Engineer: The target is ribonuclease HII from Gammaproteobacteria.

Target sequence: MKLLAGVDEVGRGPVAGPVVAAAVILKEDHQISGLRDSKTLSSLRRRELVKDIKKGSIAWNIGIVSSKKIDRINILQSSLLAMKKAIEGLNTKPEFILVDGIYLPKTNIPGRAIIKGDTKCESIMAASIVAKIYRDKLMIELSKKYKNYSFQLNKGYLTKVHLEAIKKYGPCKEHRISFRPIKDKEYK

Starting minibinder: QYGYRRAIEVILEISGGDEVVMQQYAADYIREDMGVEDEEEFRAVLQQVLEQVRALAAARARQ

In silico complex, binder last:
Amino acid sequence: MKLLAGVDEVGRGPVAGPVVAAAVILKEDHQISGLRDSKTLSSLRRRELVKDIKKGSIAWNIGIVSSKKIDRINILQSSLLAMKKAIEGLNTKPEFILVDGIYLPKTNIPGRAIIKGDTKCESIMAASIVAKIYRDKLMIELSKKYKNYSFQLNKGYLTKVHLEAIKKYGPCKEHRISFRPIKDKEYK
Amino acid sequence: QYGYRRAIEVILEISGGDEVVMQQYAADYIREDMGVEDEEEFRAVLQQVLEQVRALAAARARQ
């Protein structure tokens, strides 16, 4: 039996919050309705797919790398580290990993990076959805802790309103100090 | 896919009525499903969507 884990990350672009990766091993007969066409589904229906993905998976896991770690090792290395954590924390060890993008995280498991893998491979599509929904939840938690930045609306992405909040209140501890325009207080 | 009225119902249902969760789900619906890219239009539509979700929640609470 081939135990293939799909891997993807979310949160490279935001100026605040963590980068999050997911690793998912799907059952061969998962029958998750809507998975292959998930990008054409409404945002509300995609959220509902997470339950089906969890039921249709042999294993799944999340890796998280904080904004402070991102500032220390950069966003590319943080994405790879989040993916490594997601893979290594799986309760069932995969035989092979399929990773969305160009770069493969360093693990003891053979794998392949697949450009636009979230449009090609069902396990990567599942990982993409899981990573997104989990990071969305983390940004809600951060919005309750840091109430001035509307993280529930922007998810740490630099919208006009978010930039104005940074100008008014300064960055909070979850802001990525190494990112423009926060770096060297360029927002001023 | 959900039309606007059905989307209001689904946002309330899957958020469980948590105000912050409702805001995130409404924002995602407006940007991704309605395709609103202009920030001023986004804010206006978000206020309208949330007002309707809250009104629905209040109506159901009287049951």
């Amino acid at each position: 039996m081939k135990l293939l884990a799909g891997v993807d990350e979310v949160g490279r672009g935001p100026v605040a919050g963590p980068v999050v990766a997911a690793a998912v091993i799907l059952k061969e007969d998962h029958q998750i309705s809507g998975l292959r066409d998930s990008k054409t589904l409404s945002s509300l229906r995609r959220r509902e797919l997470v339950k089906d993905i969890k039921k249709g998976s042999i294993a799944w896991n999340i890796g998280i790398v904080s904004s402070k770690k991102i500032d220390r090792i950069n966003i590319l290395q943080s994405s790879l580290l989040a993916m490594k954590k997601a893979i290594e924390g799986l309760n069932t060890k995969p035989e092979f990993i399929l990773v969305d993008g160009i770069y493969l995280p360093k693990t003891n498991i053979p794998g392949r990076a697949i450009i636009k893998g979230d449009t090609k491979c069902e396990s990567i599509m599942a990982a993409s959805i899981v990573a997104k929904i989990y990071r969305d939840k983390l940004m809600i938690e951060l919005s309750k802790k840091y109430k001035n930045y509307s993280f529930q609306l922007n998810k740490g992405y630099l919208t006009k309103v978010h930039l104005e909040a940074i100008k008014k209140y300064g960055p909070c501890k979850e802001h990525r100090i190494s990112f423009r325009p926060i770096k060297d207080k360029e927002y001023k | 896919q959900y039309g606007y009225r059905r989307a209001i119902e689904v946002i309330l249902e899957i958020s469980g009525g948590d105000e912050v969760v409702m805001q995130q789900y409404a924002a995602d619906y407006i940007r991704e499903d309605m395709g609103v890219e202009d920030e001023e239009e986004f804010r206006a539509v978000l206020q309208q969507v949330l007002e309707q979700v809250r009104a629905l929640a209040a109506a159901r609470a009287r049951q």

Analyst: Every structure and change in binding discussed here is a computed prediction, not a measurement.

Engineer: What does changing the binder's Asp18 to Asn do?

Analyst: The design is predicted to bind far more weakly than the start. Asp18, in a loop, forms a salt bridge with the target's Lys144. Asn has a similar shape but no charge, and no reliable binding pose emerges.

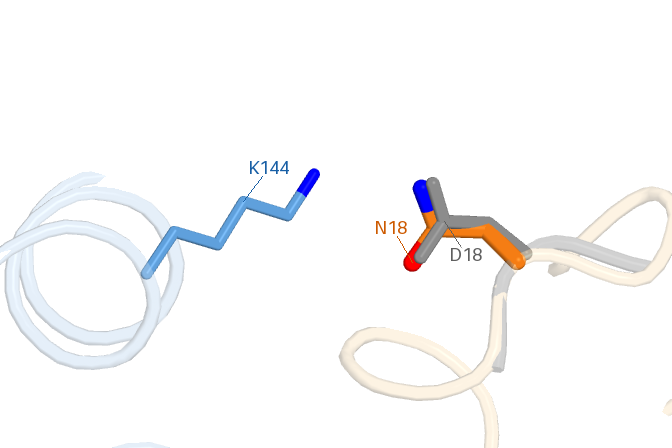
Asp18 to Asn is overlaid on the earlier pose near target Lys144, with the old side chain gray, the new one orange and the target blue. The close-ups each come from a single predicted structure, whose polar contacts are dashed; a bond that most other predictions lack is treated as absent in the text.

Engineer: And Gln1 to Phe?

Analyst: It ranks far lower. The binder's first residue rests against the target's Leu41 and Ser42. An aromatic ring may suit this partly polar spot poorly, but its placement is too uncertain to tell.

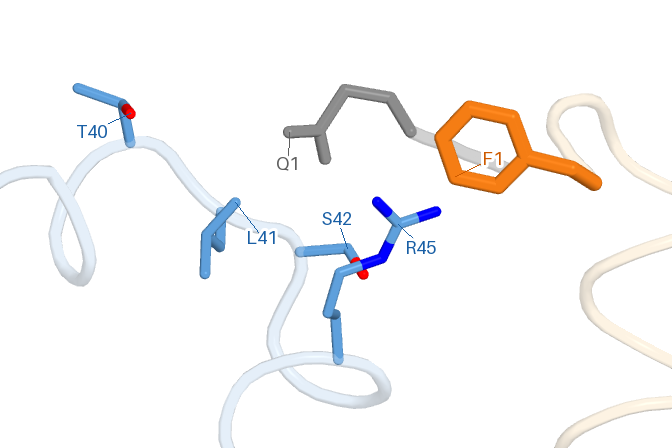
Gln1 to Phe is overlaid on the earlier pose beside target Leu41 and Ser42.

Engineer: What about Ala27 to Leu, in helix 2?

Analyst: Expect a much weaker binder. Ala27 only grazes the target's Leu153. Leu might crowd that spot, though there is no dependable pose to confirm it.

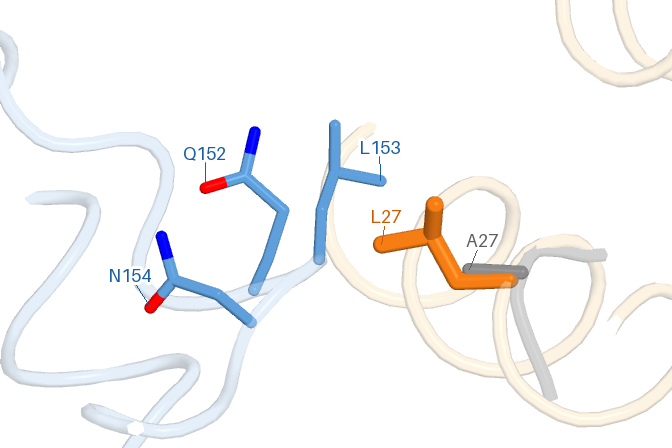
Ala27 to Leu is overlaid on the earlier pose near target Leu153.

Engineer: How does Gln24 to Val fare, on the same helix?

Analyst: It ranks about the same, so the start remains the running best. Val still touches the target's Asp136, Ile140, Gln152 and Lys155, but loses Gln's hydrogen bond to the Asp136 backbone. The binder's Asp18 salt bridge also disappears, suggesting neither bond is essential.

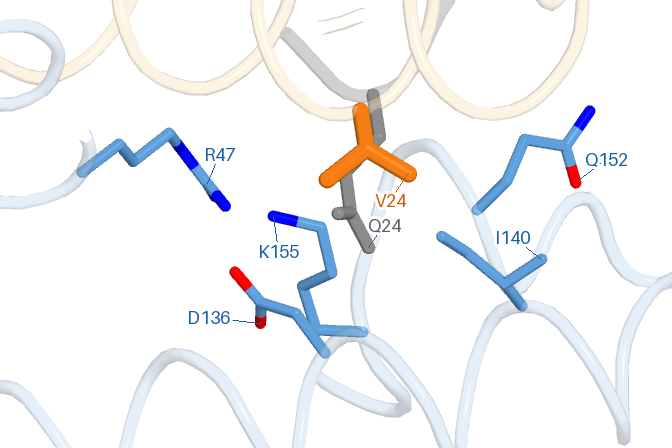
Gln24 to Val is shown among target Asp136, Ile140, Gln152 and Lys155.

Engineer: What happens with Asp18 to Glu?

Analyst: Predicted binding is far worse, with no trustworthy pose. Glu keeps the charge that pairs with target Lys144, so charge alone is insufficient. Taken with Asn, this suggests the loop prefers Asp's combination of length and charge.

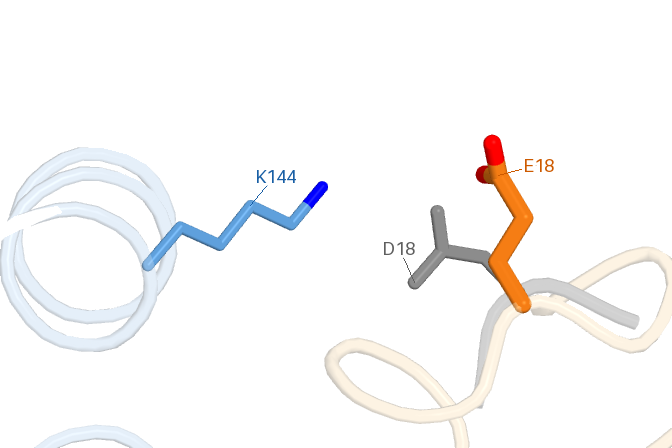
Asp18 to Glu is overlaid on the earlier pose beside target Lys144.

Engineer: And Gln24 to Asn together with Asp33 to Tyr?

Analyst: That design ranks far lower and cannot be placed reliably. Asn shortens the side chain that reached the target's Asp136 backbone, while Tyr replaces a helix 2 residue that hydrogen-bonds to target Ser43. Either edit could be responsible.

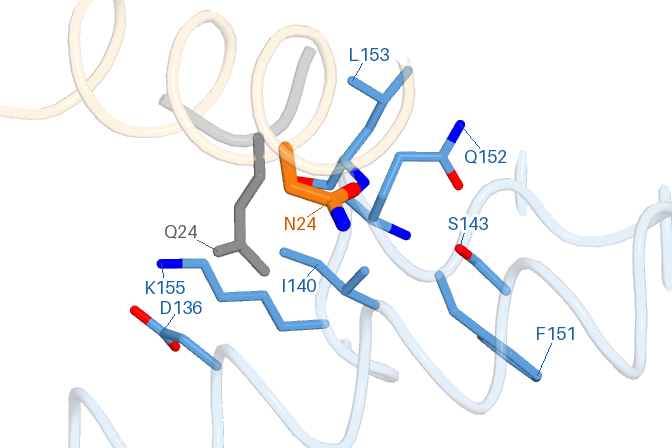
Gln24 to Asn is overlaid on the earlier pose near target Asp136, Ile140 and Lys155.

Engineer: What about Val21 to Ala with Leu46 to Ile?

Analyst: The pair is predicted to bind much more weakly. Val21 in helix 2 meets the target's Ile140, and Leu46 in helix 3 meets its Leu153. Shrinking one and reshaping the other could loosen hydrophobic packing, but the pose is uncertain and the effects are inseparable.

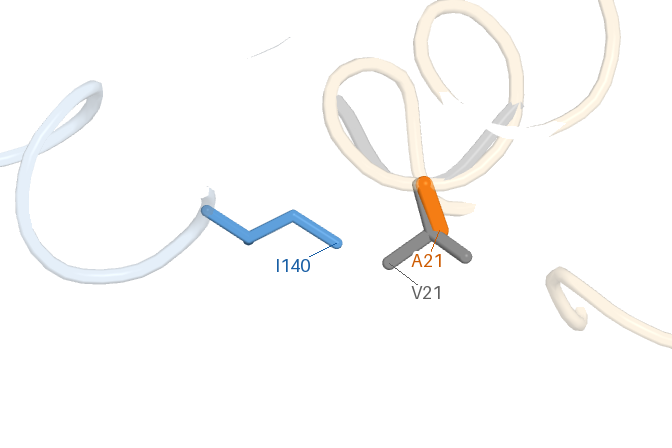
Val21 to Ala is overlaid on the earlier pose beside target Ile140.

Engineer: Does Glu39 to Lys, in helix 3, change anything?

Analyst: It ranks far lower, without a credible pose. Glu39 lies against the target's Val161. A positive charge may be unwelcome near target Lys160, although no salt bridge was there to lose.

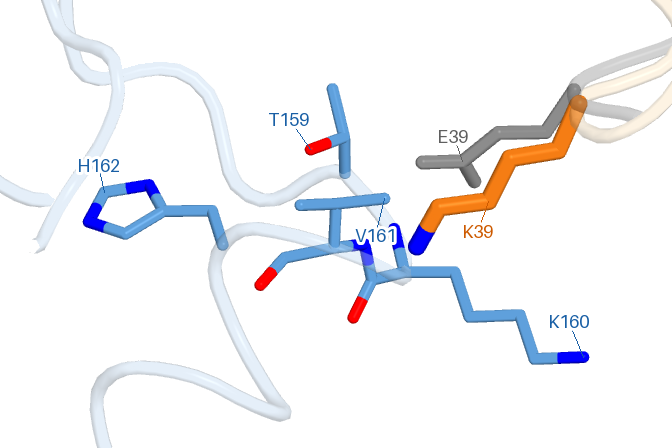
Glu39 to Lys is overlaid on the earlier pose near target Lys160 and Val161.

Engineer: And Tyr25 to Ile, in helix 2?

Analyst: This design is predicted to bind more tightly and becomes the running best. Ile keeps Tyr's contact with the target's Arg47, and binder Asp33 gains packing against target Ser43. A compact hydrophobic side chain may let the helix settle better.

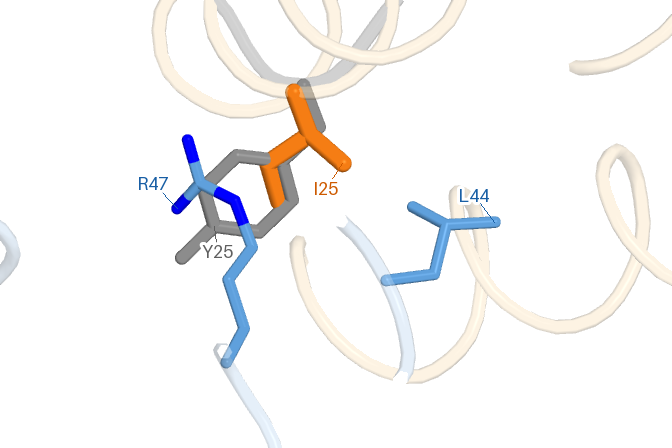
Tyr25 to Ile is shown with target Leu44 and Arg47.

Engineer: Carrying Ile25 forward, what do Ile14 to Val and Asp33 to Glu do?

Analyst: Together they give a far weaker predicted binder, with no reliable pose. Ile14 in helix 1 touches the target's Arg47, while Asp33 fits against its Ser42 and Ser43. Both edits preserve chemistry but alter length, so reach may matter at either position.

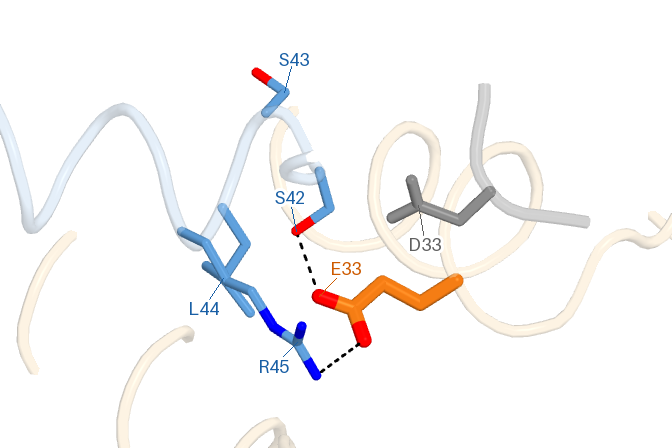
Asp33 to Glu is shown beside target Ser42 and Ser43.

Engineer: How about Val10 to Lys with Ile25 to Glu?

Analyst: It ranks far lower. Lys10 in helix 1 keeps Val's contact with target Leu44 and adds a salt bridge to Glu48, while Glu25 pairs with target Arg47. However, binder Asp28 loses its bridge to target Lys132, and packing against target Ser43 diminishes. The new pairs may not repay the cost of stripping water from their charges.

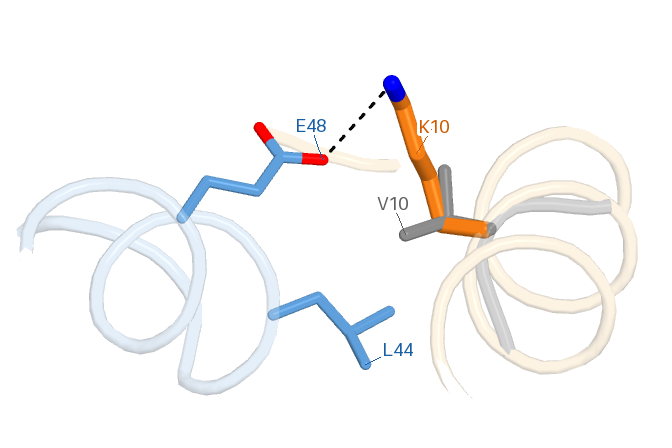
Val10 to Lys is shown with target Leu44 and Glu48.

Engineer: What does Glu32 to Ser do?

Analyst: The design is expected to bind far worse. Glu32 in helix 2 touches the target's Ser43 and forms a salt bridge with its Arg46. Short, neutral Ser cannot replace that bridge, which may explain why no convincing pose emerges.

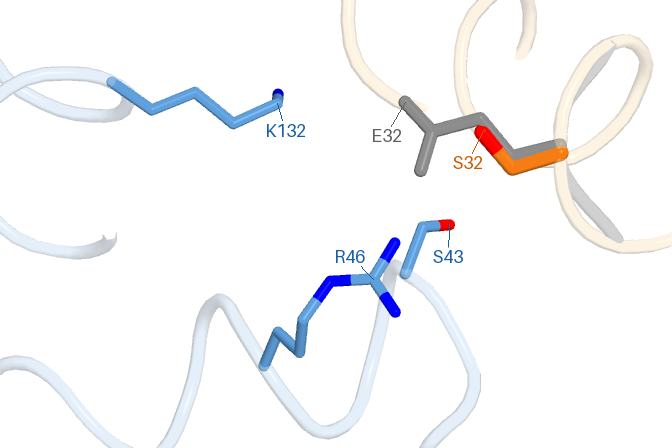
Glu32 to Ser is overlaid on the earlier pose near target Ser43 and Arg46.

Engineer: And Glu39 to Gln?

Analyst: It ranks far lower, with an uncertain pose. In the running best, Glu39 merely brushes the target's Thr159 and Val161, so contacts do not explain this. With the Lys result, it hints that negative charge matters here.

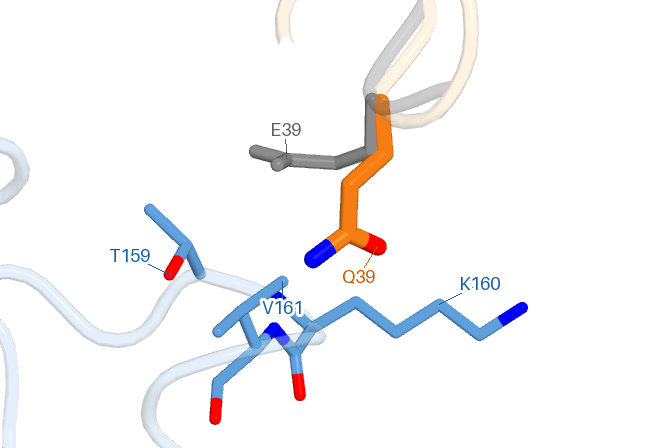
Glu39 to Gln is overlaid on the earlier pose near target Thr159, Lys160 and Val161.

Engineer: What about Gln24 to Ser?

Analyst: It is predicted to bind much more tightly, making it the running best. Ser gives up contact with the target's Asp136 and Gln152, stays against Ile140 and gains a backbone hydrogen bond to Lys155. Binder Gln23 and Glu39 gain packing against target Gln152 and Val161 respectively, though Asp18 loses its salt bridge. A small polar residue may help the helix seat.

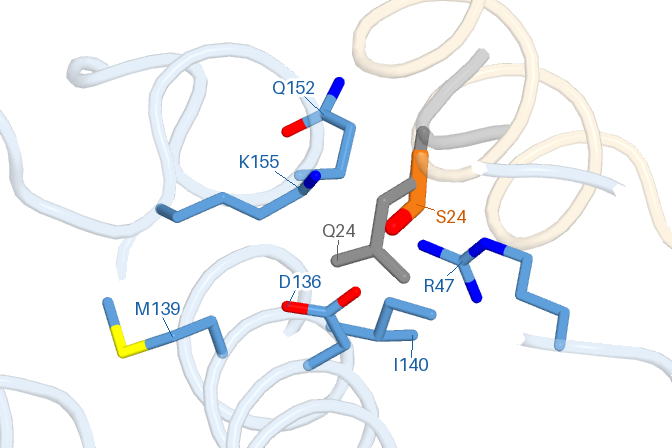
Gln24 to Ser is shown among target Asp136, Ile140, Gln152 and Lys155.

Engineer: From that design, how does Ser24 to Trp fare?

Analyst: It is expected to be a far weaker binder. Trp reaches the target's Arg47 and hydrogen-bonds to Asp136, but the backbone bond to Lys155 goes, and binder Ile11 leaves target Leu44. The bulky ring may wedge the surfaces apart.

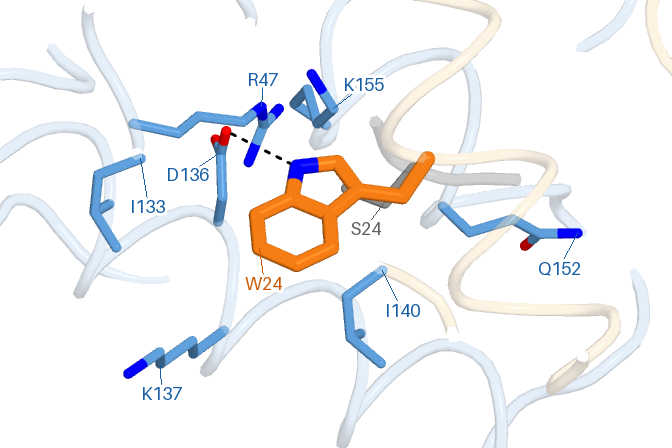
Ser24 to Trp is shown with target Arg47, Asp136, Ile140 and Lys155.

Engineer: And Asp33 to Ser?

Analyst: That ranks lower. Asp33 nestles against the target's Ser42 and hydrogen-bonds to both the backbone and side chain of Ser43. Ser hardly reaches either residue, so losing those bonds is the likely cost.

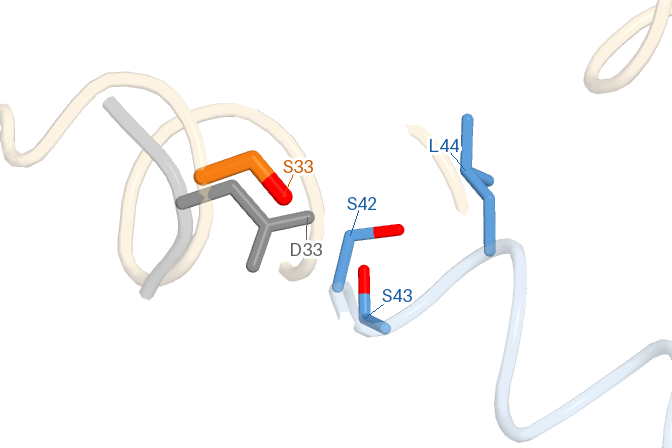
Asp33 to Ser is shown beside target Ser42, Ser43 and Leu44.

Engineer: What happens with Val20 to Leu and Arg43 to Tyr?

Analyst: The design is predicted to bind better and becomes the running best. Leu20 in helix 2 keeps Val's contacts with the target's Ile140, Lys144 and Gln152. In helix 3, Arg43 only skimmed target Leu153, whereas Tyr rests on target Val161. Binder Ser24 also gains further hydrogen bonding to Lys155. Fuller hydrophobic packing may help, but neither edit can be credited alone.

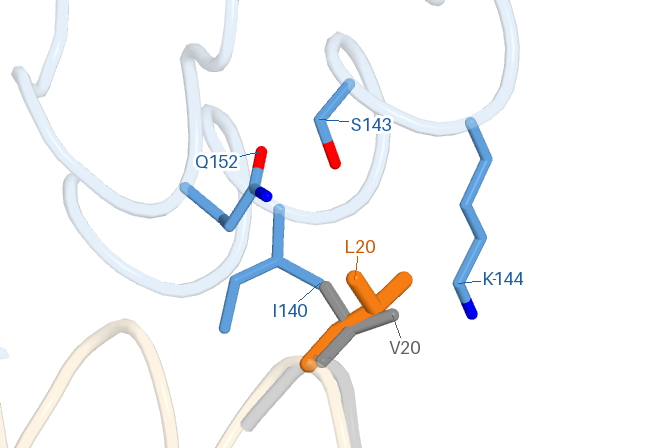
Val20 to Leu is shown with target Ile140, Lys144 and Gln152.

Engineer: With those retained, what does Ser24 to Tyr do?

Analyst: It ranks far lower. Tyr adds contact with the target's Arg47, Asp136 and Gln152 but loses the hydrogen bonds to Lys155, and binder Leu20 comes off target Ile140. As with Trp, bulk here seems to disturb packing elsewhere.

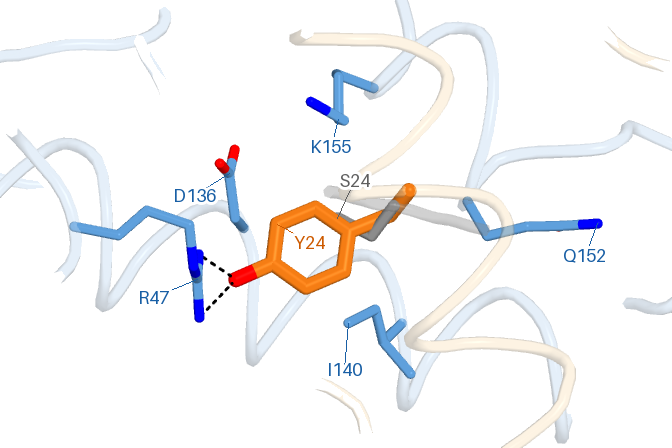
Ser24 to Tyr is shown among target Arg47, Asp136, Ile140 and Lys155.

Engineer: Which design is best overall?

Analyst: The one combining Tyr25 to Ile, Gln24 to Ser, Val20 to Leu and Arg43 to Tyr. It ranks far higher than the start, and its interface is confidently predicted.

Its sequence is: QYGYRRAIEVILEISGGDELVMQSIAADYIREDMGVEDEEEFYAVLQQVLEQVRALAAARARQ

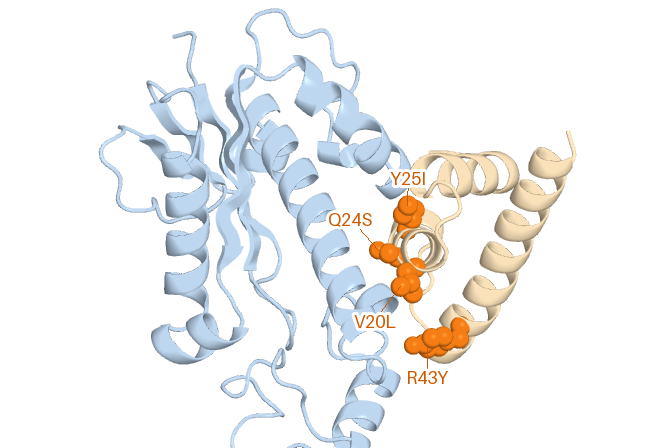
The final complex shows the target in pale blue, the binder in pale orange and the changed side chains as orange spheres.

Engineer: What does this target want from a binder?

Analyst: The predictions favor an interface centered on helix 2, with small, polar Ser24 bonding to the target's Lys155. Around it they favor aliphatic side chains: Leu20 and Val21 against target Ile140, and Ile25 against target Arg47. On the flanks, binder Val10 and Ile11 cover target Leu44, Leu46 meets target Leu153, and Tyr43 meets target Val161.

They also favor well-placed acids: Asp28 facing the target's Arg47, Lys132 and Lys155, Glu32 facing its Arg46, and Asp33 bonding to its Ser43. Binder Gln1, Asp18 and Glu39 are best kept, for less clear reasons.

They disfavor aromatic rings at binder position 24, Leu at 27, and introducing charges at 10 and 25 together. Extra local contacts are a poor guide when the fit elsewhere suffers.